# Reshaping a nanobody's CDR3 against a DUF6916 domain

The starting design is a 125-residue nanobody that lays its CDR3 loop along a strand of the target, a DUF6916 domain-containing protein from Undibacterium. Every structure here is predicted, and every outcome comes from comparing computed interfaces, with nothing measured.

Target: MNLSAELFQDHLQTSFFIPVQPEEKLELTLNAIQIRPEDQSPYHQFSLFFLCSDELQLQQGSYLLQHSNLPDMQLFLVPVANSGQTYTYQASFTIEKSQLG

Starting nanobody: DVQLVESGGGLVQPGGSLRLSCAASGRTSSIYAMGWFRQAPGKAREFVVAIDRDGDTTDAVSLEGRFTISRDNAKNTVYLQINSLRPEDTAVYYCASTLYILYGAPAYEEFYDYWGQGTLVTVSS

The two are predicted to dock like this:
């Protein structure tokens, strides 16, 4: 699996799931992708922003995220905003370009 | 690296109109998007409208299309046209810009790297 912003671009506004109980999953929607310009940087840097409208609030930490069209992945999520019962979580990536294919 | 200066705020009557300006300087060729946020007294800062490098605009749905952004590329300036002003539009209006490429909703403050000092719009009751 090649982790880059391109992997996620076709999955904007789709659901990702975090298992929180054996038969319970928290639903997150991929709402935005932020990509740092890379012209001369050796790093590919981007962030994913997920919305969750659930009473369960995630603490900062590493979570298994599942998607019907992507491999399972472990992402570090940081709560960055809330509005009413909608929470926004950010996952940030810094990847050396030499490690991308 | 980017400096933003807002102007054009002031006191207006309900139903009136106002045009705010935001002049950008510095690394302006690297700006991907510019937008406007506002903060009413005692409230969190909220998104109003943004325009990206391609001229595509996004506005907050709750504002009912009363807020229009435009850009003068020669002057590195964006404008916020505010029509049909209401007392609840009273706020400090902030210009913001980002050098980051954005996909999806541009409404998050975290997307914007540079902010102006703000300009106050007061709508008399």
């Amino acid at each position: 699996m090649n982790l880059s912003a391109e992997l996620f671009q076709d999955h904007l506004q789709t659901s990702f799931f975090i298992p929180v109980q054996p038969e319970e999953k928290l639903e997150l929607t991929l709402n935005a992708i932020q990509i740092r310009p890379e012209d001369q940087s050796p790093y590919h840097q981007f962030s994913l922003f997920f919305l969750c409208s659930d009473e369960l609030q995630l603490q900062q930490g590493s979570y298994l995220l599942q998607h019907s069209n992507l491999p399972d992945m472990q992402l570090f999520l940081v709560p960055v905003a809330n509005s009413g019962q909608t929470y926004t979580y950010q996952a940030s990536f810094t990847i050396e370009k030499s490690q991308l294919g | 690296d980017v400096q933003l200066v807002e102007s054009g705020g002031g006191l207006v009557q309900p139903g009136g109109s106002l045009r705010l300006s935001c002049a950008a300087s510095g690394r302006t060729s690297s700006i991907y998007a510019m937008g406007w946020f506002r903060q009413a007294p005692g409230k969190a800062r909220e998104f109003v409208v943004a325009i990206d490098r391609d001229g595509d605009t996004t506005d907050a749905v709750s504002l009912e299309g009363r807020f229009t952004i435009s850009r003068d590329n020669a002057k590195n300036t964006v404008y916020l046209q505010i029509n049909s002003l209401r007392p609840e539009d009273t706020a400090v209006y902030y210009c913001a810009s980002t050098l980051y490429i954005l996909y999806g909703a541009p409404a998050y403050e975290e997307f914007y790297d540079y902010w102006g000092q703000g300009t106050l719009v007061t709508v008399s009751s």

Numbering is sequential along each chain, with no antibody scheme. The nanobody's Ile101, Tyr103 and Ala105 form backbone-to-backbone hydrogen bonds with the target's Ile35, Ile33 and Asn31, respectively. Its Tyr100, Leu102, Tyr103, Tyr108 and Phe111 rest their side chains on and around that strand.

Every replacement is in the nanobody, and each mutant is compared with the parent sequence, the best design up to that point.

## Tyr103 to Asn and Tyr108 to Phe

What happens when one tyrosine becomes asparagine and another phenylalanine? The mutant ranks far worse and has no reliable binding pose. Tyr103 had covered the target's Gln9, Ile33 and Ile35, while Tyr108 hydrogen-bonded to Asn31 and lay against Leu51 and Thr88. Asparagine offers little hydrophobic surface and phenylalanine lacks the hydroxyl, so either could contribute.

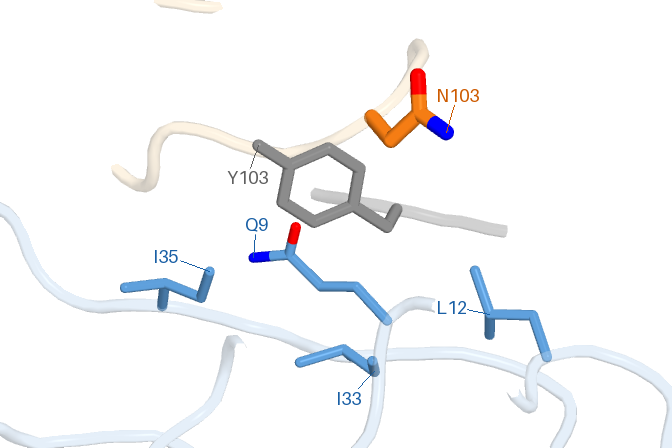
Tyr103 to Asn, overlaid on the earlier pose near target Gln9, Ile33 and Ile35, with the old side chain gray, the new one orange and target residues blue. Only one of the repeated predictions is pictured each time, with dashes for its possible hydrogen bonds; the text counts only contacts that most of the models share.

## Ile101 to Ser

Can a small polar residue stand in for isoleucine? Predicted affinity falls, and the placement becomes uncertain. Ile101 bonded to the target's Ile35 through its backbone, which serine could also do. The side chain may therefore matter indirectly, since isoleucine favors the extended shape that strand pairing needs.

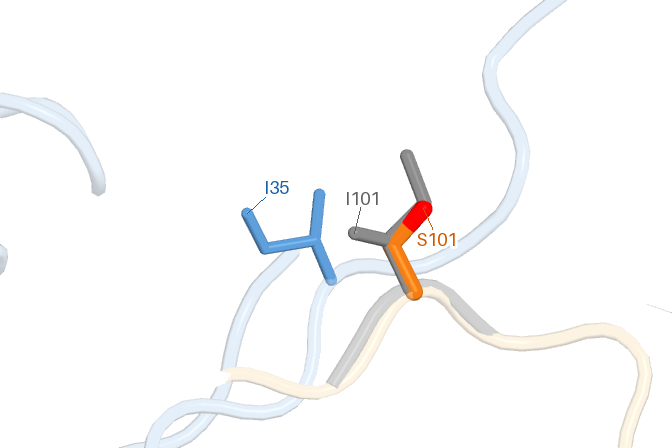
Ile101 to Ser beside target Ile35.

## Leu102 to His

How does an imidazole ring fare in place of leucine? This mutant is predicted to bind more weakly. Leucine sat against the target's Gln34, whereas histidine only grazes Ile33 and Gln34. The flat, polar ring seems to fit this spot less closely.

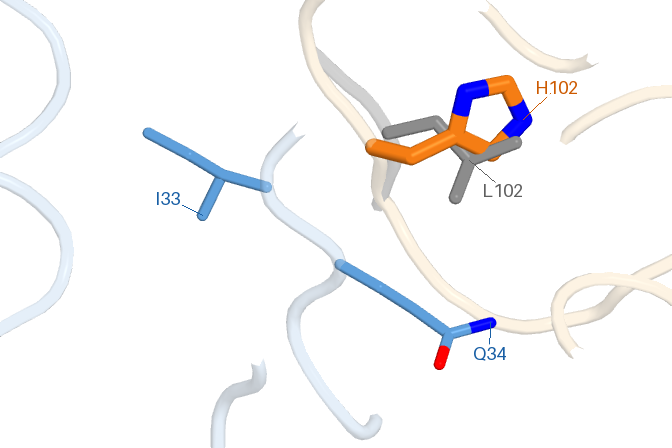
Leu102 to His beside target Ile33 and Gln34.

## Tyr103 to His

Is one aromatic ring as good as another? Histidine ranks far worse, with no convincing pose. As a lone replacement, it shows that position 103 is sensitive in itself. A smaller, more polar ring is probably a poor cover for the target's Ile33 and Ile35.

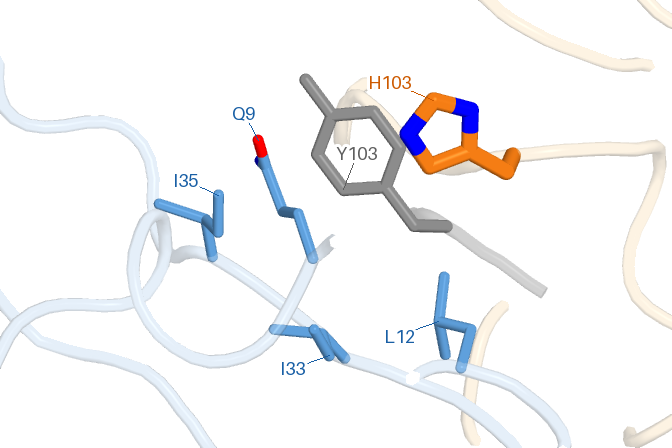
Tyr103 to His near target Gln9, Leu12, Ile33 and Ile35.

## Leu99 to Gln, Ile101 to Leu and Phe111 to Tyr

What comes of adding two polar groups and swapping isoleucine for its isomer? Predicted affinity drops. Gln99 skims the target's Pro37 as leucine did, and Leu101 keeps the backbone bond to Ile35 while adding packing there. Tyr111 stays on Ala32 and Phe49 but trades packing on Gln34 for hydrogen bonds to Asn31 and, through backbone, Gln34. Extra hydrogen bonds do not guarantee a gain, though no single replacement can be blamed.

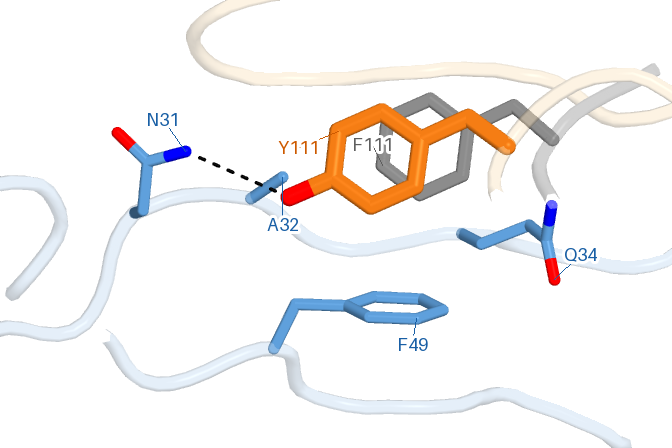
Phe111 to Tyr among target Asn31, Ala32, Gln34 and Phe49.

## Ile101 to Val and Tyr108 to Arg

Does a shorter branched residue, paired with a new positive charge, make a difference? The mutant ranks about level, so the parent sequence stays. Val101 keeps the backbone bond and nestles against the target's Ile35. Arg108 gives up Asn31 and Leu51 but hydrogen-bonds to Thr88, and the nanobody's Tyr100 reaches Pro37. Gains and losses may cancel.

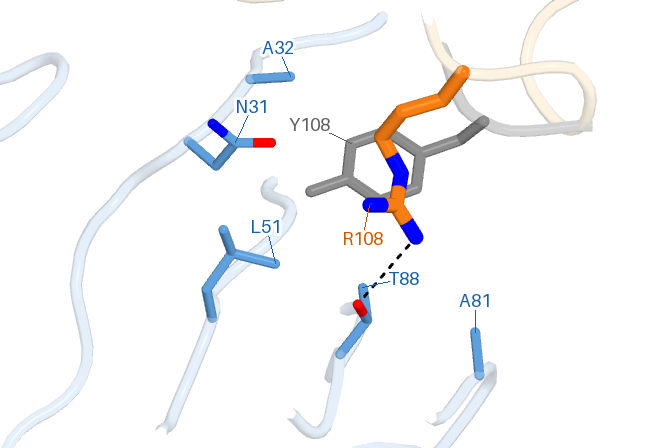
Tyr108 to Arg near target Asn31, Leu51 and Thr88.

## Ile101 to Val, Leu102 to Thr and Glu110 to Met

What if the valine comes with threonine and methionine instead? Predicted affinity is essentially unchanged, and none of these is kept. Val101 again meets the target's Ile35, and Thr102 adds a hydrogen bond to its packing on Gln34. Met110 lies on Phe49 and Val80, where glutamate was only at the fringe. The contacts look richer and do not explain the tie.

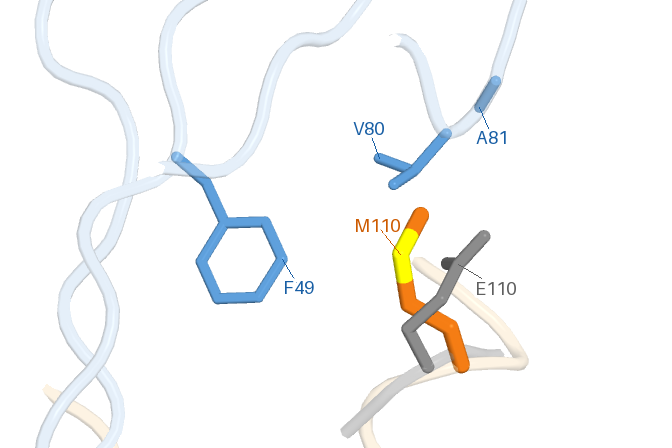
Glu110 to Met near target Phe49, Val80 and Ala81.

## Tyr100 to Trp, Tyr103 to Leu and Ala107 to Asp

How does the loop respond to a larger ring, an aliphatic side chain and an acid together? It is predicted to bind more tightly, and this mutant becomes the parent sequence. Trp100 loses tyrosine's hydrogen bond to the target's Arg36 but still covers Gln34, Ile35 and Arg36, and extends to Gln45. Leu103 retains packing on Gln9 and Ile35 and the backbone bond to Ile33. Asp107, like alanine, has no stable partner here, while the nanobody's Ile101 now leans on Ile35 and Pro37.

The credit cannot be divided, but position 103 evidently need not be aromatic.

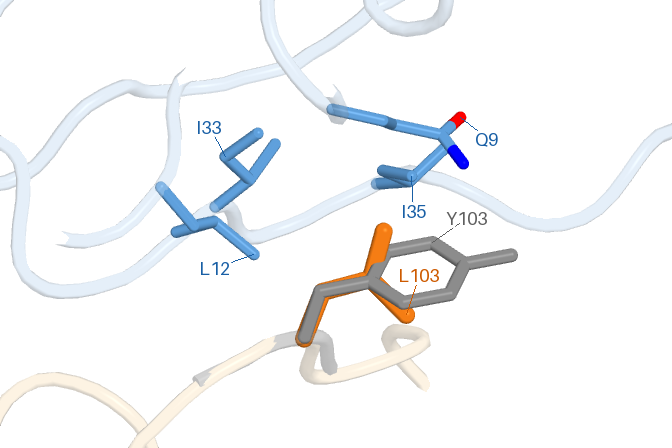
Tyr103 to Leu near target Gln9, Leu12, Ile33 and Ile35.

## Gly104 to Glu

What does giving this glycine a charged side chain do? The mutant ranks far worse, and no dependable pose remains. Glycine lay just within reach of the target's Leu12, Asn31 and Ala32, between two residues that pair with the strand. Glutamate may crowd that space or resist a backbone shape that glycine adopts easily.

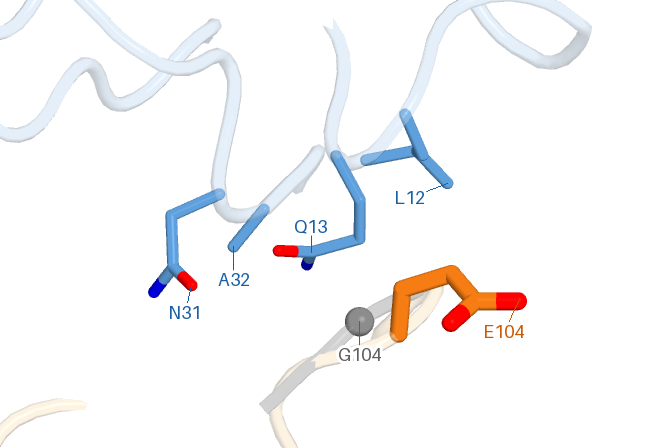
Gly104 to Glu near target Leu12, Gln13, Asn31 and Ala32.

## Thr98 to His and Leu103 to Thr

How do histidine and threonine do as a pair? They lower predicted affinity. His98 loses threonine's faint contact with the target's Gln34. Thr103 holds the backbone bond to Ile33 but touches Leu12 instead of Gln9 and Ile35, and the nanobody's Trp100 slips off Gln45. A need for hydrophobic bulk at 103 would fit, although His98 may share responsibility.

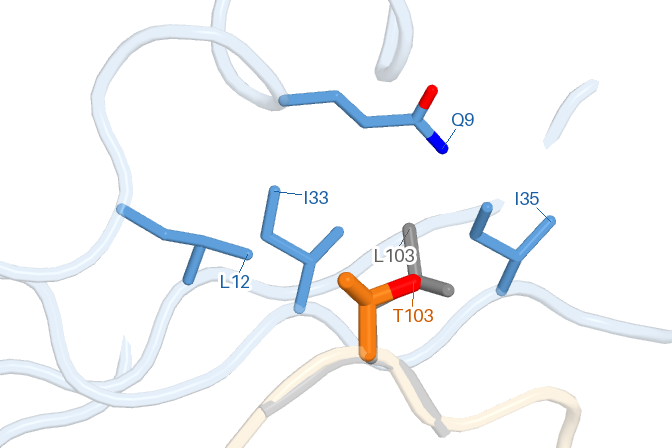
Leu103 to Thr near target Gln9, Leu12, Ile33 and Ile35.

## Trp100 to Lys

Can a long, flexible side chain do tryptophan's job? The lysine mutant ranks worse. It touches the target's Gln34 and Pro37 but abandons Ile35, Arg36 and Gln45. A broad ring probably suits this surface better, and a positive charge near Arg36 may also be unwelcome.

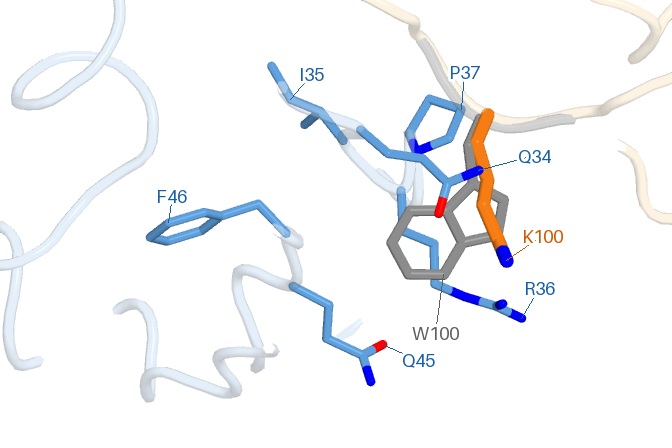
Trp100 to Lys near target Gln34, Ile35, Arg36, Pro37 and Gln45.

## Ile101 to Trp

What about tryptophan one position along? Binding is predicted to weaken. The backbone bond and packing with the target's Ile35 survive, but contact with Pro37 disappears. Taken with the serine and valine mutants, this suggests a preference for a compact hydrophobic side chain.

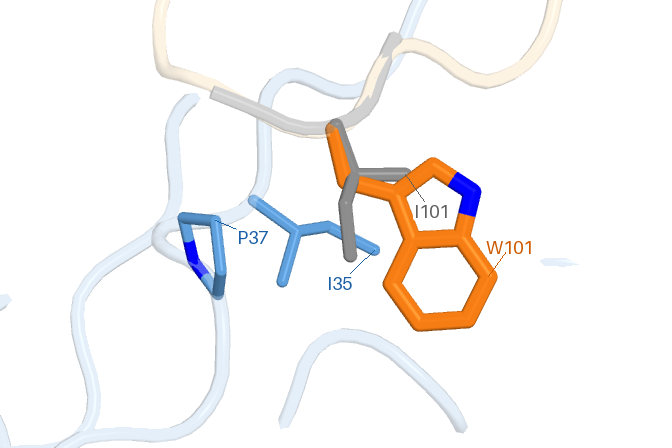
Ile101 to Trp beside target Ile35 and Pro37.

## Leu102 to Ile

Does moving a single methyl branch matter? Predicted affinity rises, and Ile102 is carried forward. It sits on the target's Gln34 as leucine did, while the nanobody's Tyr108 gains packing on Val80 and a hydrogen bond to its backbone. Branching next to the backbone may steady the extended loop, though the similarly branched threonine came in a mutant that only tied.

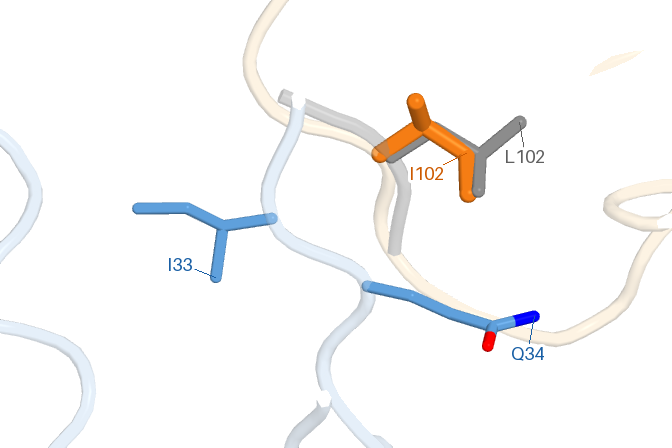
Leu102 to Ile beside target Ile33 and Gln34.

## Ser29 to Phe and Leu99 to Val

What follows from changing CDR1 and CDR3 together? The mutant ranks better, and both replacements join the parent sequence. Position 29, in CDR1, has no lasting target contact before or after, and Val99 merely brushes the target's Pro37, like leucine. The nanobody's Ala105 regains its backbone bond to Asn31, while Leu103 loses some packing on Ile33. The benefit may be indirect, as the new side chains' contacts do not account for it.

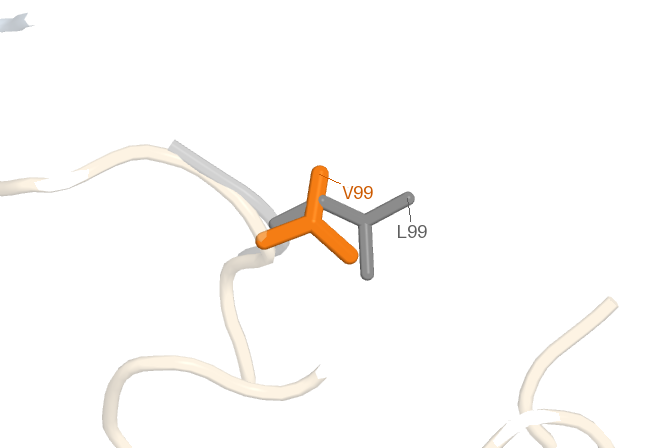
Leu99 to Val, with no target residue close enough to be drawn.

## Glu110 to Gly

What happens when a side chain is removed altogether? The mutant is predicted to bind more tightly and takes over as the parent sequence. Glu110 had no persistent target contact by now, and glycine only grazes Gln34. Contacts offer little explanation, but glycine may let the loop settle more comfortably.

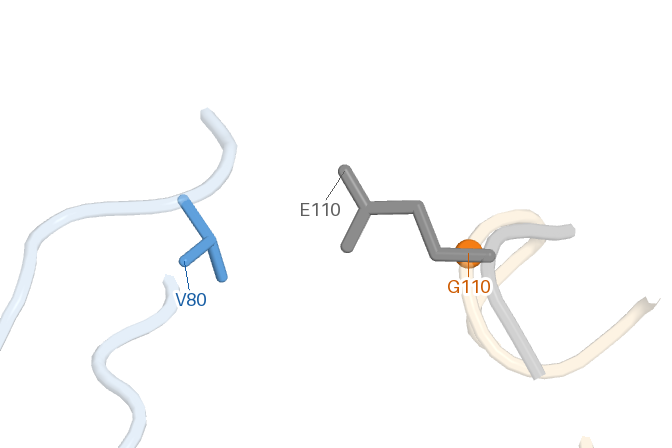
Glu110 to Gly near target Val80.

## Val99 to Ile, Ala105 to Leu and Phe111 to Tyr

How do three larger side chains fare? Predicted affinity falls. Ile99 remains at the edge of the target's Pro37, and Leu105 keeps the backbone bond to Asn31 while reaching Gln13. Tyr111 again hydrogen-bonds to Asn31 and stops packing on Gln34, as does the nanobody's Ile102. Both Tyr111 mutants rank worse, which casts suspicion on the hydroxyl without isolating it.

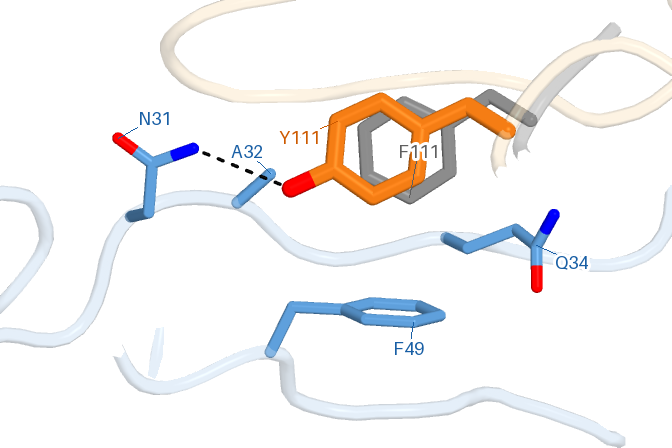
Phe111 to Tyr among target Asn31, Ala32, Gln34 and Phe49.

## Ile101 to Val, Leu103 to Phe and Gly104 to Leu

What does an entirely hydrophobic set of replacements do? It ranks far worse, with no trustworthy pose to show the earlier pairing with the target's Ile33 and Ile35. Val101 appeared in mutants that tied, and Phe103 resembles the original tyrosine. Leu104 is thus the likeliest cause, echoing Glu104, though it is not tested alone.

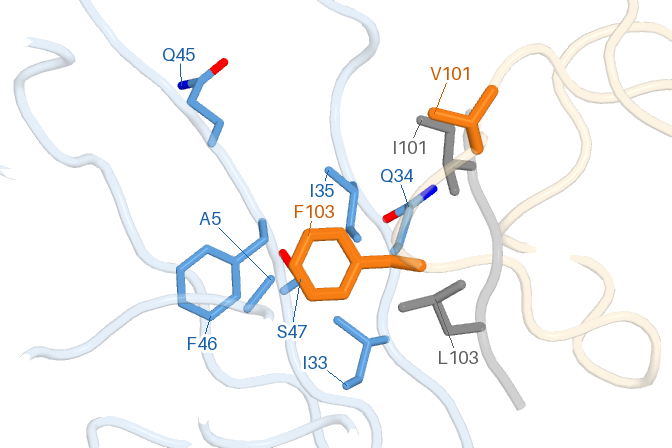
Leu103 to Phe and Ile101 to Val, overlaid on the earlier pose near target Ile33, Gln34, Ile35 and Phe46.

## What this target wants from a binder

The best design overall is the Gly110 mutant, which also carries Phe29, Val99, Trp100, Ile102, Leu103 and Asp107. It ranks far better than the start, and its predicted interface is confident.

Final nanobody: DVQLVESGGGLVQPGGSLRLSCAASGRTFSIYAMGWFRQAPGKAREFVVAIDRDGDTTDAVSLEGRFTISRDNAKNTVYLQINSLRPEDTAVYYCASTVWIILGAPDYEGFYDYWGQGTLVTVSS

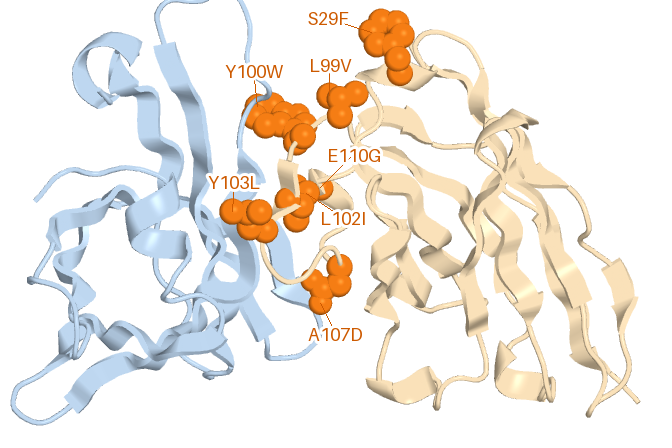
The final complex, with the target pale blue, the nanobody pale orange and side chains that differ from the start as orange spheres.

The predictions favor a CDR3 whose backbone at 101, 103 and 105 pairs with the target's Ile35, Ile33 and Asn31. Along that stretch they favor a broad aromatic at 100 over Gln34, Ile35 and Arg36, compact branched hydrophobics at 101 and 102, a sizeable hydrophobic at 103 against Gln9 and Ile35, and glycine at 104.

Further along the final loop, Asp107 hydrogen-bonds to the target's Asn31, Tyr108 lies on Phe49, Val80 and Ala81, and Phe111 covers Ala32, Gln34 and Phe49. Glycine is preferred to glutamate at 110.

The predictions argue against lysine at 100, serine or tryptophan at 101, histidine at 102, small or polar residues at 103, bulky side chains at 104 and, less certainly, tyrosine at 111. They reward close hydrophobic fit around the paired backbone more consistently than added side-chain hydrogen bonds.